# A nanobody against a HigA family antidote protein

The surface covered by this nanobody was a patch of helices and connecting loops, rich in leucine and phenylalanine, with a few charged side chains among them. It belonged to an addiction module antidote protein of the HigA family, from Sphaerotilaceae.

Target sequence: MRATPRPPVLPLAPRGVPLRRPEHPGRFLNRHCLMPLGISQSAAARLLGISRRRVSELVLGQRAMSADTAIRCALAFGVDAGFWLQLQARWDSYHHWRELRERMREGRDRPVQRPPAG

Starting nanobody: EVQLVESGGGLVQAGGSLRLFCAASGFPVSDYPMAWLRQAPGKRREWVATIQQSGSTEYADSVKDRFTISRDNAKNTVSLQMNSLKPEDTAIYFCARFFNVRVGDSPAPLLYWGQGTQVTVSS

Predicted starting complex, target first:
């Protein structure tokens, strides 16, 4: 029988999900690469080979750092694509965990439970 | 230890030419994107030119067709040839290396640049 009582206890965040709000990778790009070097968004668009709108949306944290963008950032700035993708994964994990936890608190989603041993 | 030393700056008349040099130590210049930046009095630091690991180059609009970035892997140097100089090119010029941050390292990328070399273009 896999009946799960609806416990009031919510699960803890899984390992690897940030406990504090992480910085969006696009905001990181702006604060740590573009602004210190005086690179305008127009120049960044040329260096990355993407549109100015795409740069603007990244910088504002409104667009995800895709694998394509991460590779372009690696080529332009020498920062590994995996680093950018890790920042995006941390951002996504944080926000999705908060969404999921809220749905579980409101009863719109069931908490995941380990089966009892043995 | 990573070091970047700029040289070749000086006083030059408008319309003239100047070649800047950046001597790098502690890393091969071919392994990183390298850049020239400049900062005029009272202004924010401004990107000038980049040479990527592949050798591909990009330039700020204000210097395109007048400046040429290049590198010499054997001497481990990056150069900036500046032609048709204008008074608005007056600035301290810095050589910069973008750094390589791998997955699992600290998430704070480090940017290196030198002490700079003064270029003054008289009218």
């Amino acid at each position: 029988m896999r009946a799960t009582p609806r416990p009031p206890v919510l699960p803890l965040a899984p390992r690897g999900v940030p406990l504090r709000r992480p910085e969006h990778p696009g905001r990181f790009l702006n604060r740590h690469c573009l602004m210190p070097l005086g690179i305008s968004q127009s120049a960044a668009a040329r260096l990355l080979g993407i549109s100015r709108r795409r740069v603007s949306e990244l910088v504002l944290g409104q667009r995800a750092m895709s694998a394509d963008t991460a590779i372009r950032c690696a080529l332009a700035f020498g920062v590994d694509a995996g680093f950018w993708l890790q920042l995006q994964a941390r951002w996504d994990s944080y926000h999705h965990w908060r969404e999921l936890r809220e749905r579980m608190r409101e009863g719109r989603d069931r908490p995941v439970q380990r089966p009892p041993a043995g | 230890e990573v070091q970047l030393v700029e040289s070749g700056g000086g006083l030059v008349q408008a319309g003239g030419s100047l070649r800047l040099f950046c001597a790098a130590s502690g890393f091969p210049v071919s392994d990183y994107p390298m850049a020239w930046l400049r900062q005029a009095p009272g202004k924010r630091r401004e990107w000038v030119a980049t040479i990527q690991q592949s050798g591909s180059t990009e330039y700020a609009d204000s210097v395109k067709d007048r400046f040429t970035i290049s590198r010499d892997n054997a001497k481990n140097t990056v150069s900036l040839q500046m032609n048709s100089l204008k008074p608005e090119d007056t600035a301290i010029y810095f050589c910069a290396r973008f750094f390589n941050v791998r997955v699992g390292d600290s998430p704070a990328p480090l940017l290196y640049w030198g002490q700079g070399t003064q270029v003054t273009v008289s009218s």

Every structure and binding outcome described here was computed, and none was measured in an assay. Residues are numbered sequentially along each chain, without an antibody numbering scheme.

In the starting model, the binder's third antigen-binding loop, CDR3, lay across target residues F28, H32, P36, L37, F77 and F83. From the binder's framework, W47 made a backbone hydrogen bond with target L37, and D61 formed a salt bridge with target R46. Each candidate was built from the best design so far, the incumbent, and compared with it.

## CDR3 and CDR1 around target L37 and F77

The first candidate carried L111E, which put a glutamate in place of a CDR3 leucine resting against target P36 and L37. The variant behaved as a compromised binder in the prediction. No reliable bound structure emerged, but a charge was probably a poor substitute for leucine on this nonpolar surface.

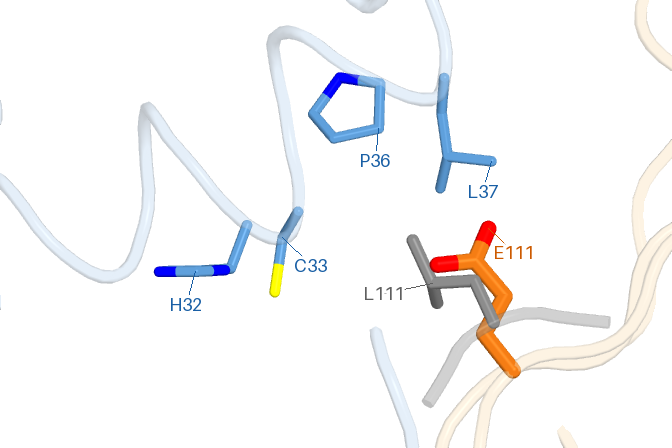
L111E is laid onto the earlier pose beside target H32, C33, P36 and L37, with the old side chain gray, the new one orange and target residues blue. Throughout, dashed lines are the polar contacts of just the one model drawn; the text counts only contacts that most of the models share.

F98L exchanged the CDR3 phenylalanine that lay against target L37 and F77 for a smaller hydrophobic residue. Its predicted effect on binding was negative. The complex could not be modelled with confidence, although the result suggested that hydrophobicity alone did not replace the broad, flat ring.

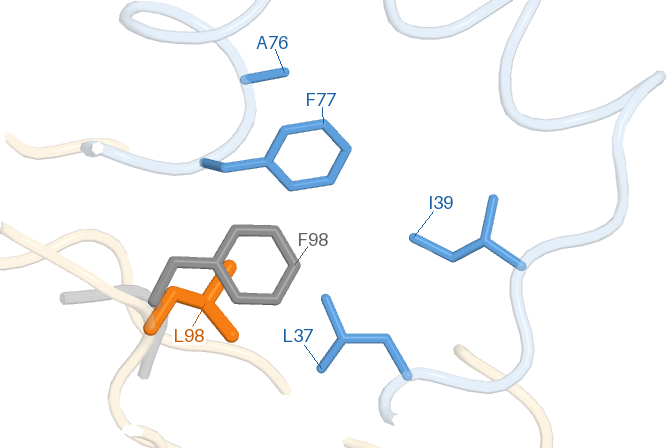
F98L is shown with target L37, I39, A76 and F77.

In CDR1, P33T replaced a proline that contacted target A76, F77 and G78. In its presence, predicted binding appeared essentially unaffected, and the incumbent stayed. The threonine made a hydrogen bond to the backbone of target A76, which may have roughly repaid the loss of the proline's packing.

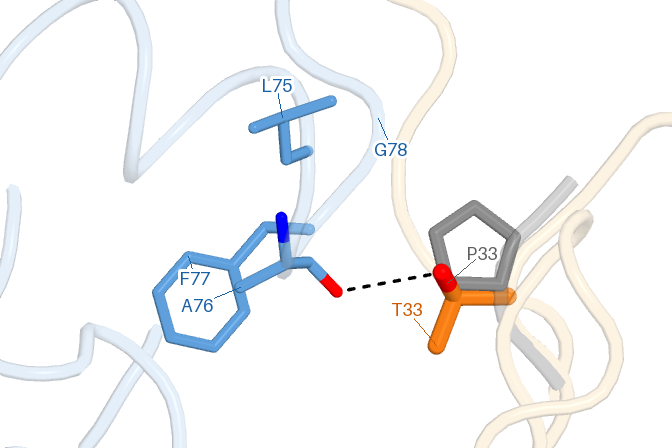
P33T is shown beside target L75, A76, F77 and G78.

Consider P109L+L111Q, which changed a CDR3 proline lying on target F28 and H32 together with the leucine on target P36 and L37. The pair was predicted to hurt binding and gave no dependable pose. A polar residue at binder position 111 was a plausible cause, as with glutamate, but the two mutations could not be judged separately.

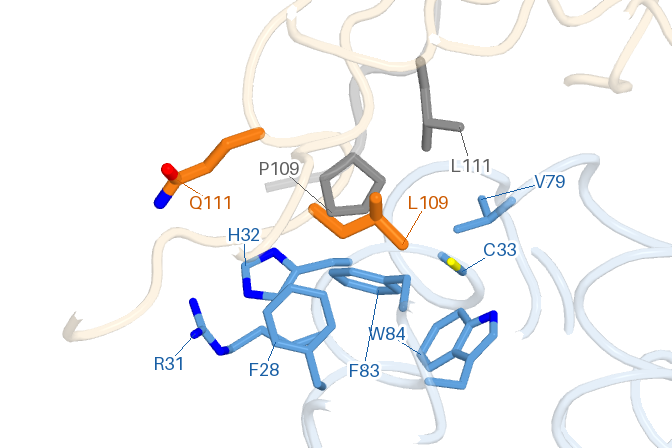
P109L+L111Q is shown with target residues including F28, H32, C33 and F83.

Q52M+F98E put methionine in place of a CDR2 glutamine that grazed target L47, L75 and A76, and glutamate in place of the ring on target L37 and F77. This variant was modelled as a poorer binder, and its placement was uncertain. Burying a charge between hydrophobic residues would be costly, though the methionine may also have contributed.

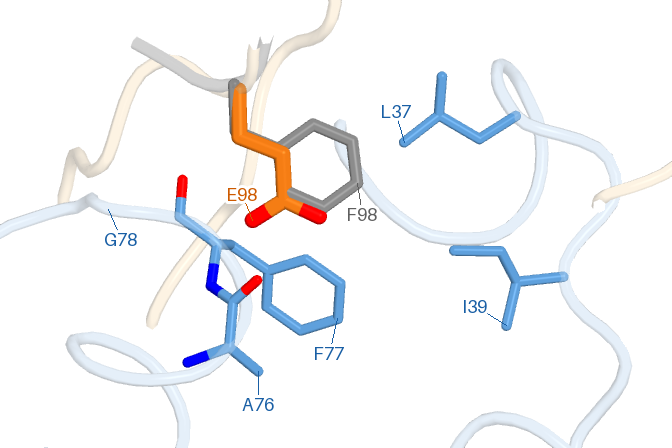
F98E is laid onto the earlier pose near target L37, I39, A76, F77 and G78.

L111Y introduced a tyrosine where the binder's leucine met target P36 and L37. The computed effect on binding was negative, with no trustworthy structure to inspect. Since both a charged residue and a large aromatic one had fared badly here, the site seemed to select for shape as well as nonpolar character.

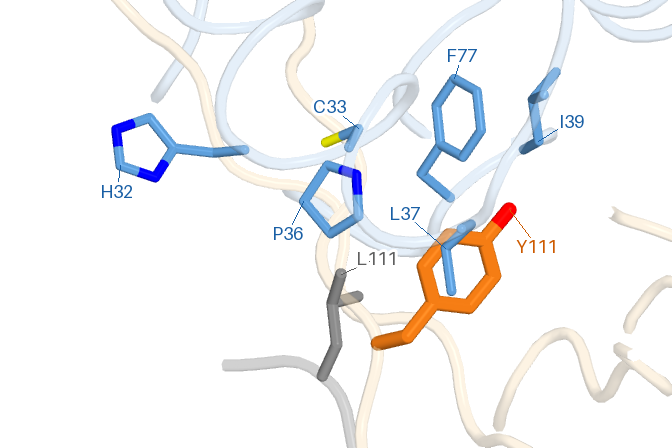
L111Y is laid onto the earlier pose among target H32, C33, P36, L37, I39 and F77.

F98Q offered target L37 and F77 a neutral amide in place of the binder's aromatic ring. With this mutation, predicted binding appeared diminished. The new contacts could not be established, but the loss of the ring was common to the leucine, glutamate and glutamine variants and offered the simplest explanation. The starting design remained the incumbent.

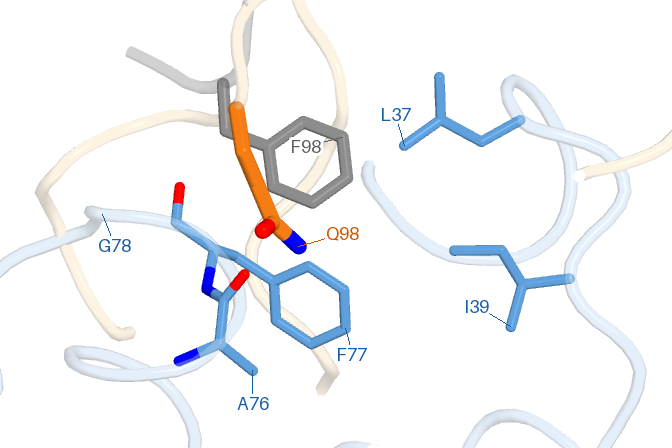
F98Q is laid onto the earlier pose near target L37, I39, A76, F77 and G78.

## CDR3 near target F28, H32 and F83

Now take P109K, which placed a lysine where the binder's proline lay against target F28 and H32. It was predicted to help binding, and this candidate became the incumbent. The lysine made no lasting contact with the target, so its contacts did not explain the gain. Proline restricts the backbone, and replacing it may have let CDR3 settle differently. Any such benefit in the earlier P109L candidate could have been masked by L111Q.

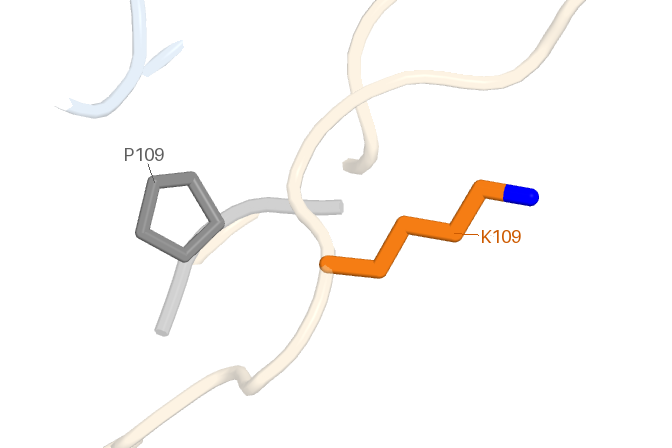
P109K is shown with no target residue close enough to be drawn.

P107Y changed another CDR3 proline, which in the new incumbent only brushed target H32. The variant behaved as a severely compromised binder in the calculation and could not be placed reliably. So light a contact hardly explained so large a loss. Perhaps this proline supported the loop's shape, or the tyrosine was too bulky to fit.

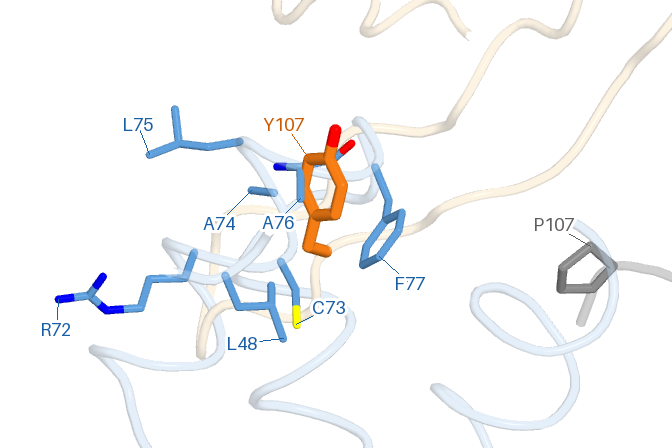
P107Y is laid onto the earlier pose with target L48 and the stretch from R72 to F77.

R102L substituted leucine for a CDR3 arginine in marginal contact with target F83. The effect on predicted binding was negative. The leucine did settle against F83, but binder V103 lost its contact with target Q86. A new hydrophobic contact had apparently come at the expense of the neighboring fit.

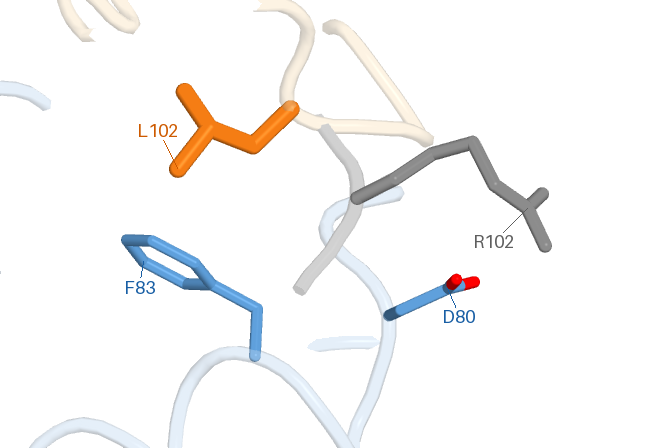
R102L is shown with target D80 and F83.

## CDR2 beside target R46 and L47

T50I+D105G changed a CDR2 threonine that leaned on target L47 and a CDR3 aspartate with no stable partner on the target. In the presence of both, modelled binding appeared about the same, and neither was kept. Binder I50 still met L47, while G105 just reached target F83. Binder W47 gained packing against target L37 and lost it against L47, so the changes may simply have balanced out.

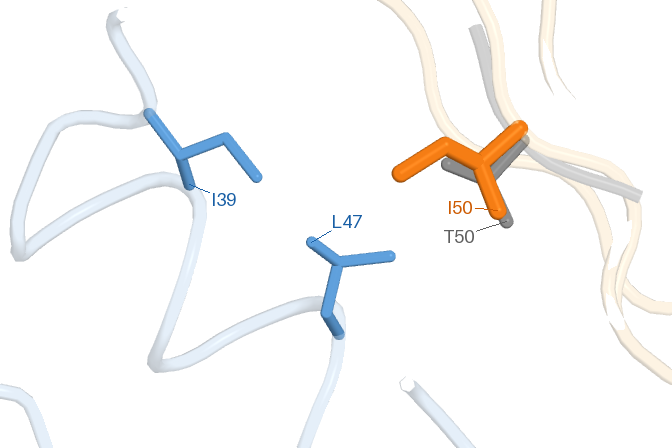
T50I is shown with target I39 and L47.

Let's turn to S56R, which replaced a CDR2 serine that had no consistent target contact. It helped predicted binding and joined P109K in the incumbent. The arginine only skimmed target R46, a residue of like charge, which was unlikely to explain the gain. Elsewhere, binder V101 acquired a backbone-to-backbone hydrogen bond with target D80, while binder V103 left target Q86. The benefit may therefore have come from a shift in how the nanobody sat.

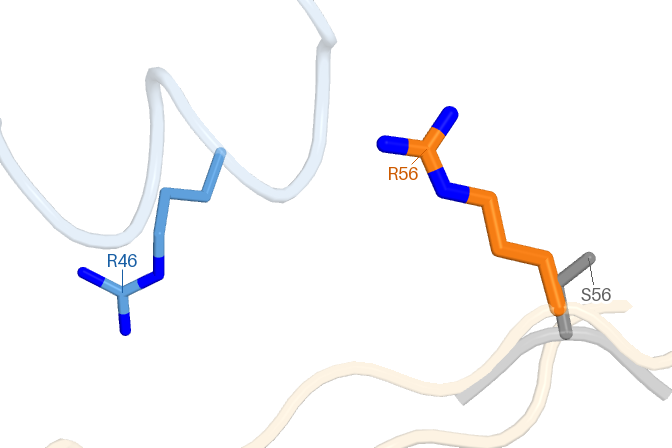
S56R is shown beside target R46.

## The target surface from L75 to F83, and its neighbors P36 and L37

F98I put a branched aliphatic side chain in place of the binder's ring on target L37 and F77. This variant was predicted to be a much poorer binder. Isoleucine still touched both residues, but binder E58 lost its packing and its salt bridge with target R46. Keeping the same neighbors did not guarantee the same fit, and the ring may have helped to position the wider interface.

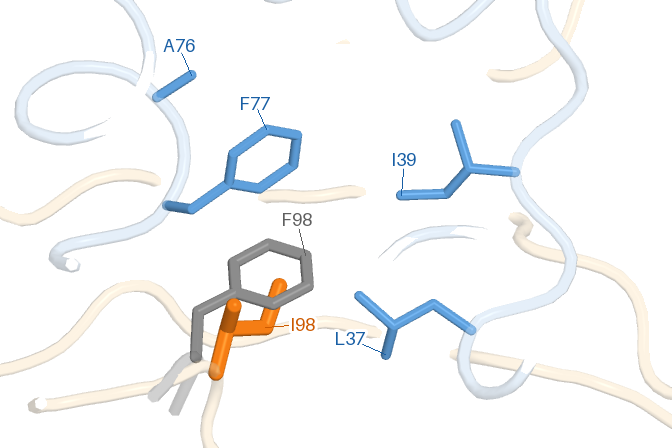
F98I is shown with target L37, I39, A76 and F77.

P33V+F99L altered the CDR1 proline on target A76, F77 and G78, along with a CDR3 phenylalanine on target C33 and V79. The computed effect on binding was strongly positive, and both mutations entered the incumbent. Binder V33 retained contact with A76 and F77, whereas L99 only grazed target F77 and G78.

Other contacts shifted too. Binder V101 added a backbone hydrogen bond with target G78, binder L110 came against target F28, and binder L111 against target P36. Packing was lost between binder W47 and target L47, and between binder E58 and target R46. The pair may have allowed CDR3 to seat more closely, but neither mutation could be credited alone.

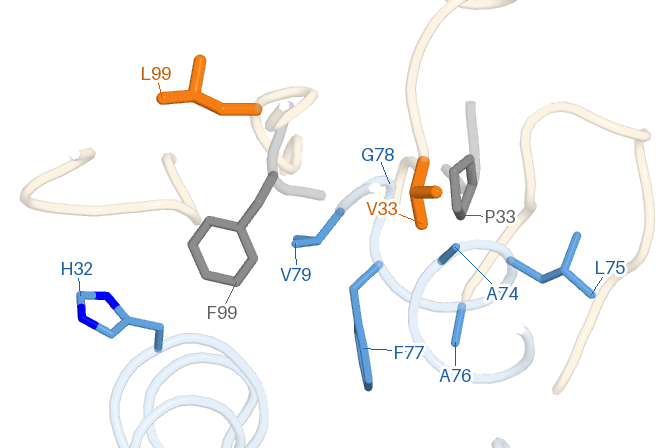
P33V+F99L is shown with target H32 and the stretch from A74 to V79.

Q52L+V101G changed the CDR2 glutamine, now resting on target L75, and the CDR3 valine that contacted target V79 and F83 while bonding through its backbone to G78 and D80. With these mutations, predicted binding appeared greatly diminished. Binder L52 made only glancing contact with target L75 and A76, and binder G101 lost the hydrogen bonds and scarcely reached V79, D80 and F83.

A new hydrogen bond from the backbone of binder G104 to target Q86, and packing of binder P107 against target F28, did not compensate. Glycine can make the same backbone bonds as valine, so the valine side chain may have been holding the backbone in place. A contribution from Q52L could not be excluded.

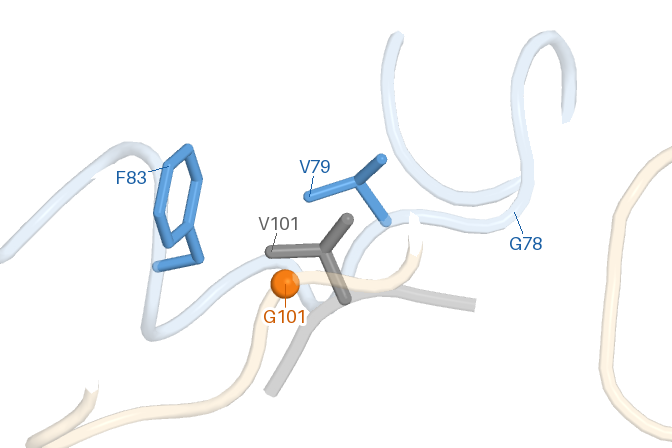
V101G is shown with target G78, V79 and F83.

Consider L111M, which swapped the binder's leucine on target P36 and L37 for a more flexible, unbranched hydrophobic residue. It hurt predicted binding and was not kept. Methionine held on to L37 but not P36, while binder V33 lost target F77 and binder L110 lost target F28. Binder W47 and T50 gained contact with target L47, and binder R56 formed a hydrogen bond to the backbone of target R46, without making up the difference. Together with the other substitutions at position 111, this suggested a specific fit for leucine.

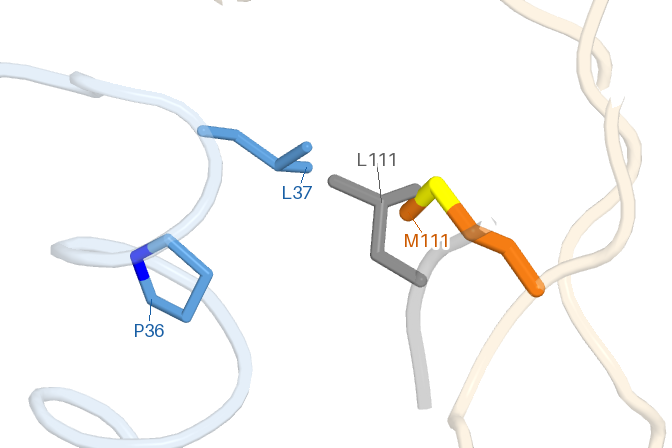
L111M is shown with target P36 and L37.

## The interface as a whole

The best design carried P33V+S56R+F99L+P109K. It was predicted to bind far better than the starting nanobody, and its interface was modelled with confidence.

Final sequence: EVQLVESGGGLVQAGGSLRLFCAASGFPVSDYVMAWLRQAPGKRREWVATIQQSGRTEYADSVKDRFTISRDNAKNTVSLQMNSLKPEDTAIYFCARFLNVRVGDSPAKLLYWGQGTQVTVSS

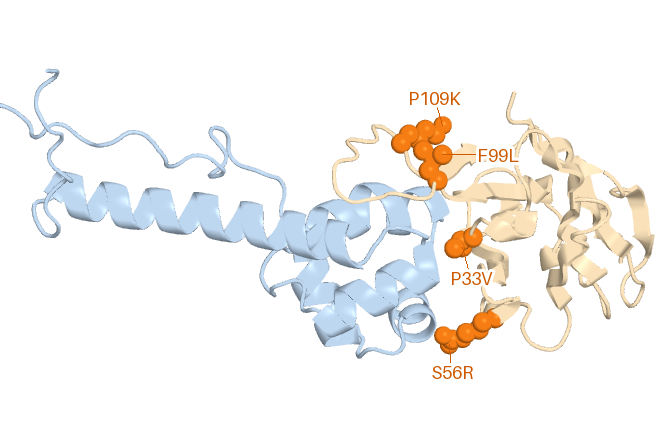
The whole final complex is shown with the target pale blue, the binder pale orange and the side chains that differ from the start as orange spheres.

The predictions favored a binder with closely fitted hydrophobic residues in CDR3: phenylalanine at 98 against target C33, L37 and F77, and leucine at 111 against target P36 and L37. They also appeared to favor valine at 101, lying on target V79 and F83 with its backbone bonded to G78 and D80. Binder P107 on target F83 and binder L110 on target F28 and H32 extended this nonpolar cover.

Outside CDR3, the preferred model set the aromatic binder residue W47 against target L37, I39 and A43, and paired the acidic binder residues E58 and D61 with target R46, although these positions were never varied. Lysine at binder position 109 and arginine at 56 were favored despite making little or no contact, and V33 and L99 were favored as a pair.

The changes to avoid, by these predictions, were aliphatic or polar replacements for binder F98, and charged, aromatic or unbranched replacements for L111. Tyrosine at 107, leucine at 102 and the combination Q52L+V101G were also disfavored. Overall, the predictions favored keeping F98, V101 and L111 intact while adjusting the residues around them.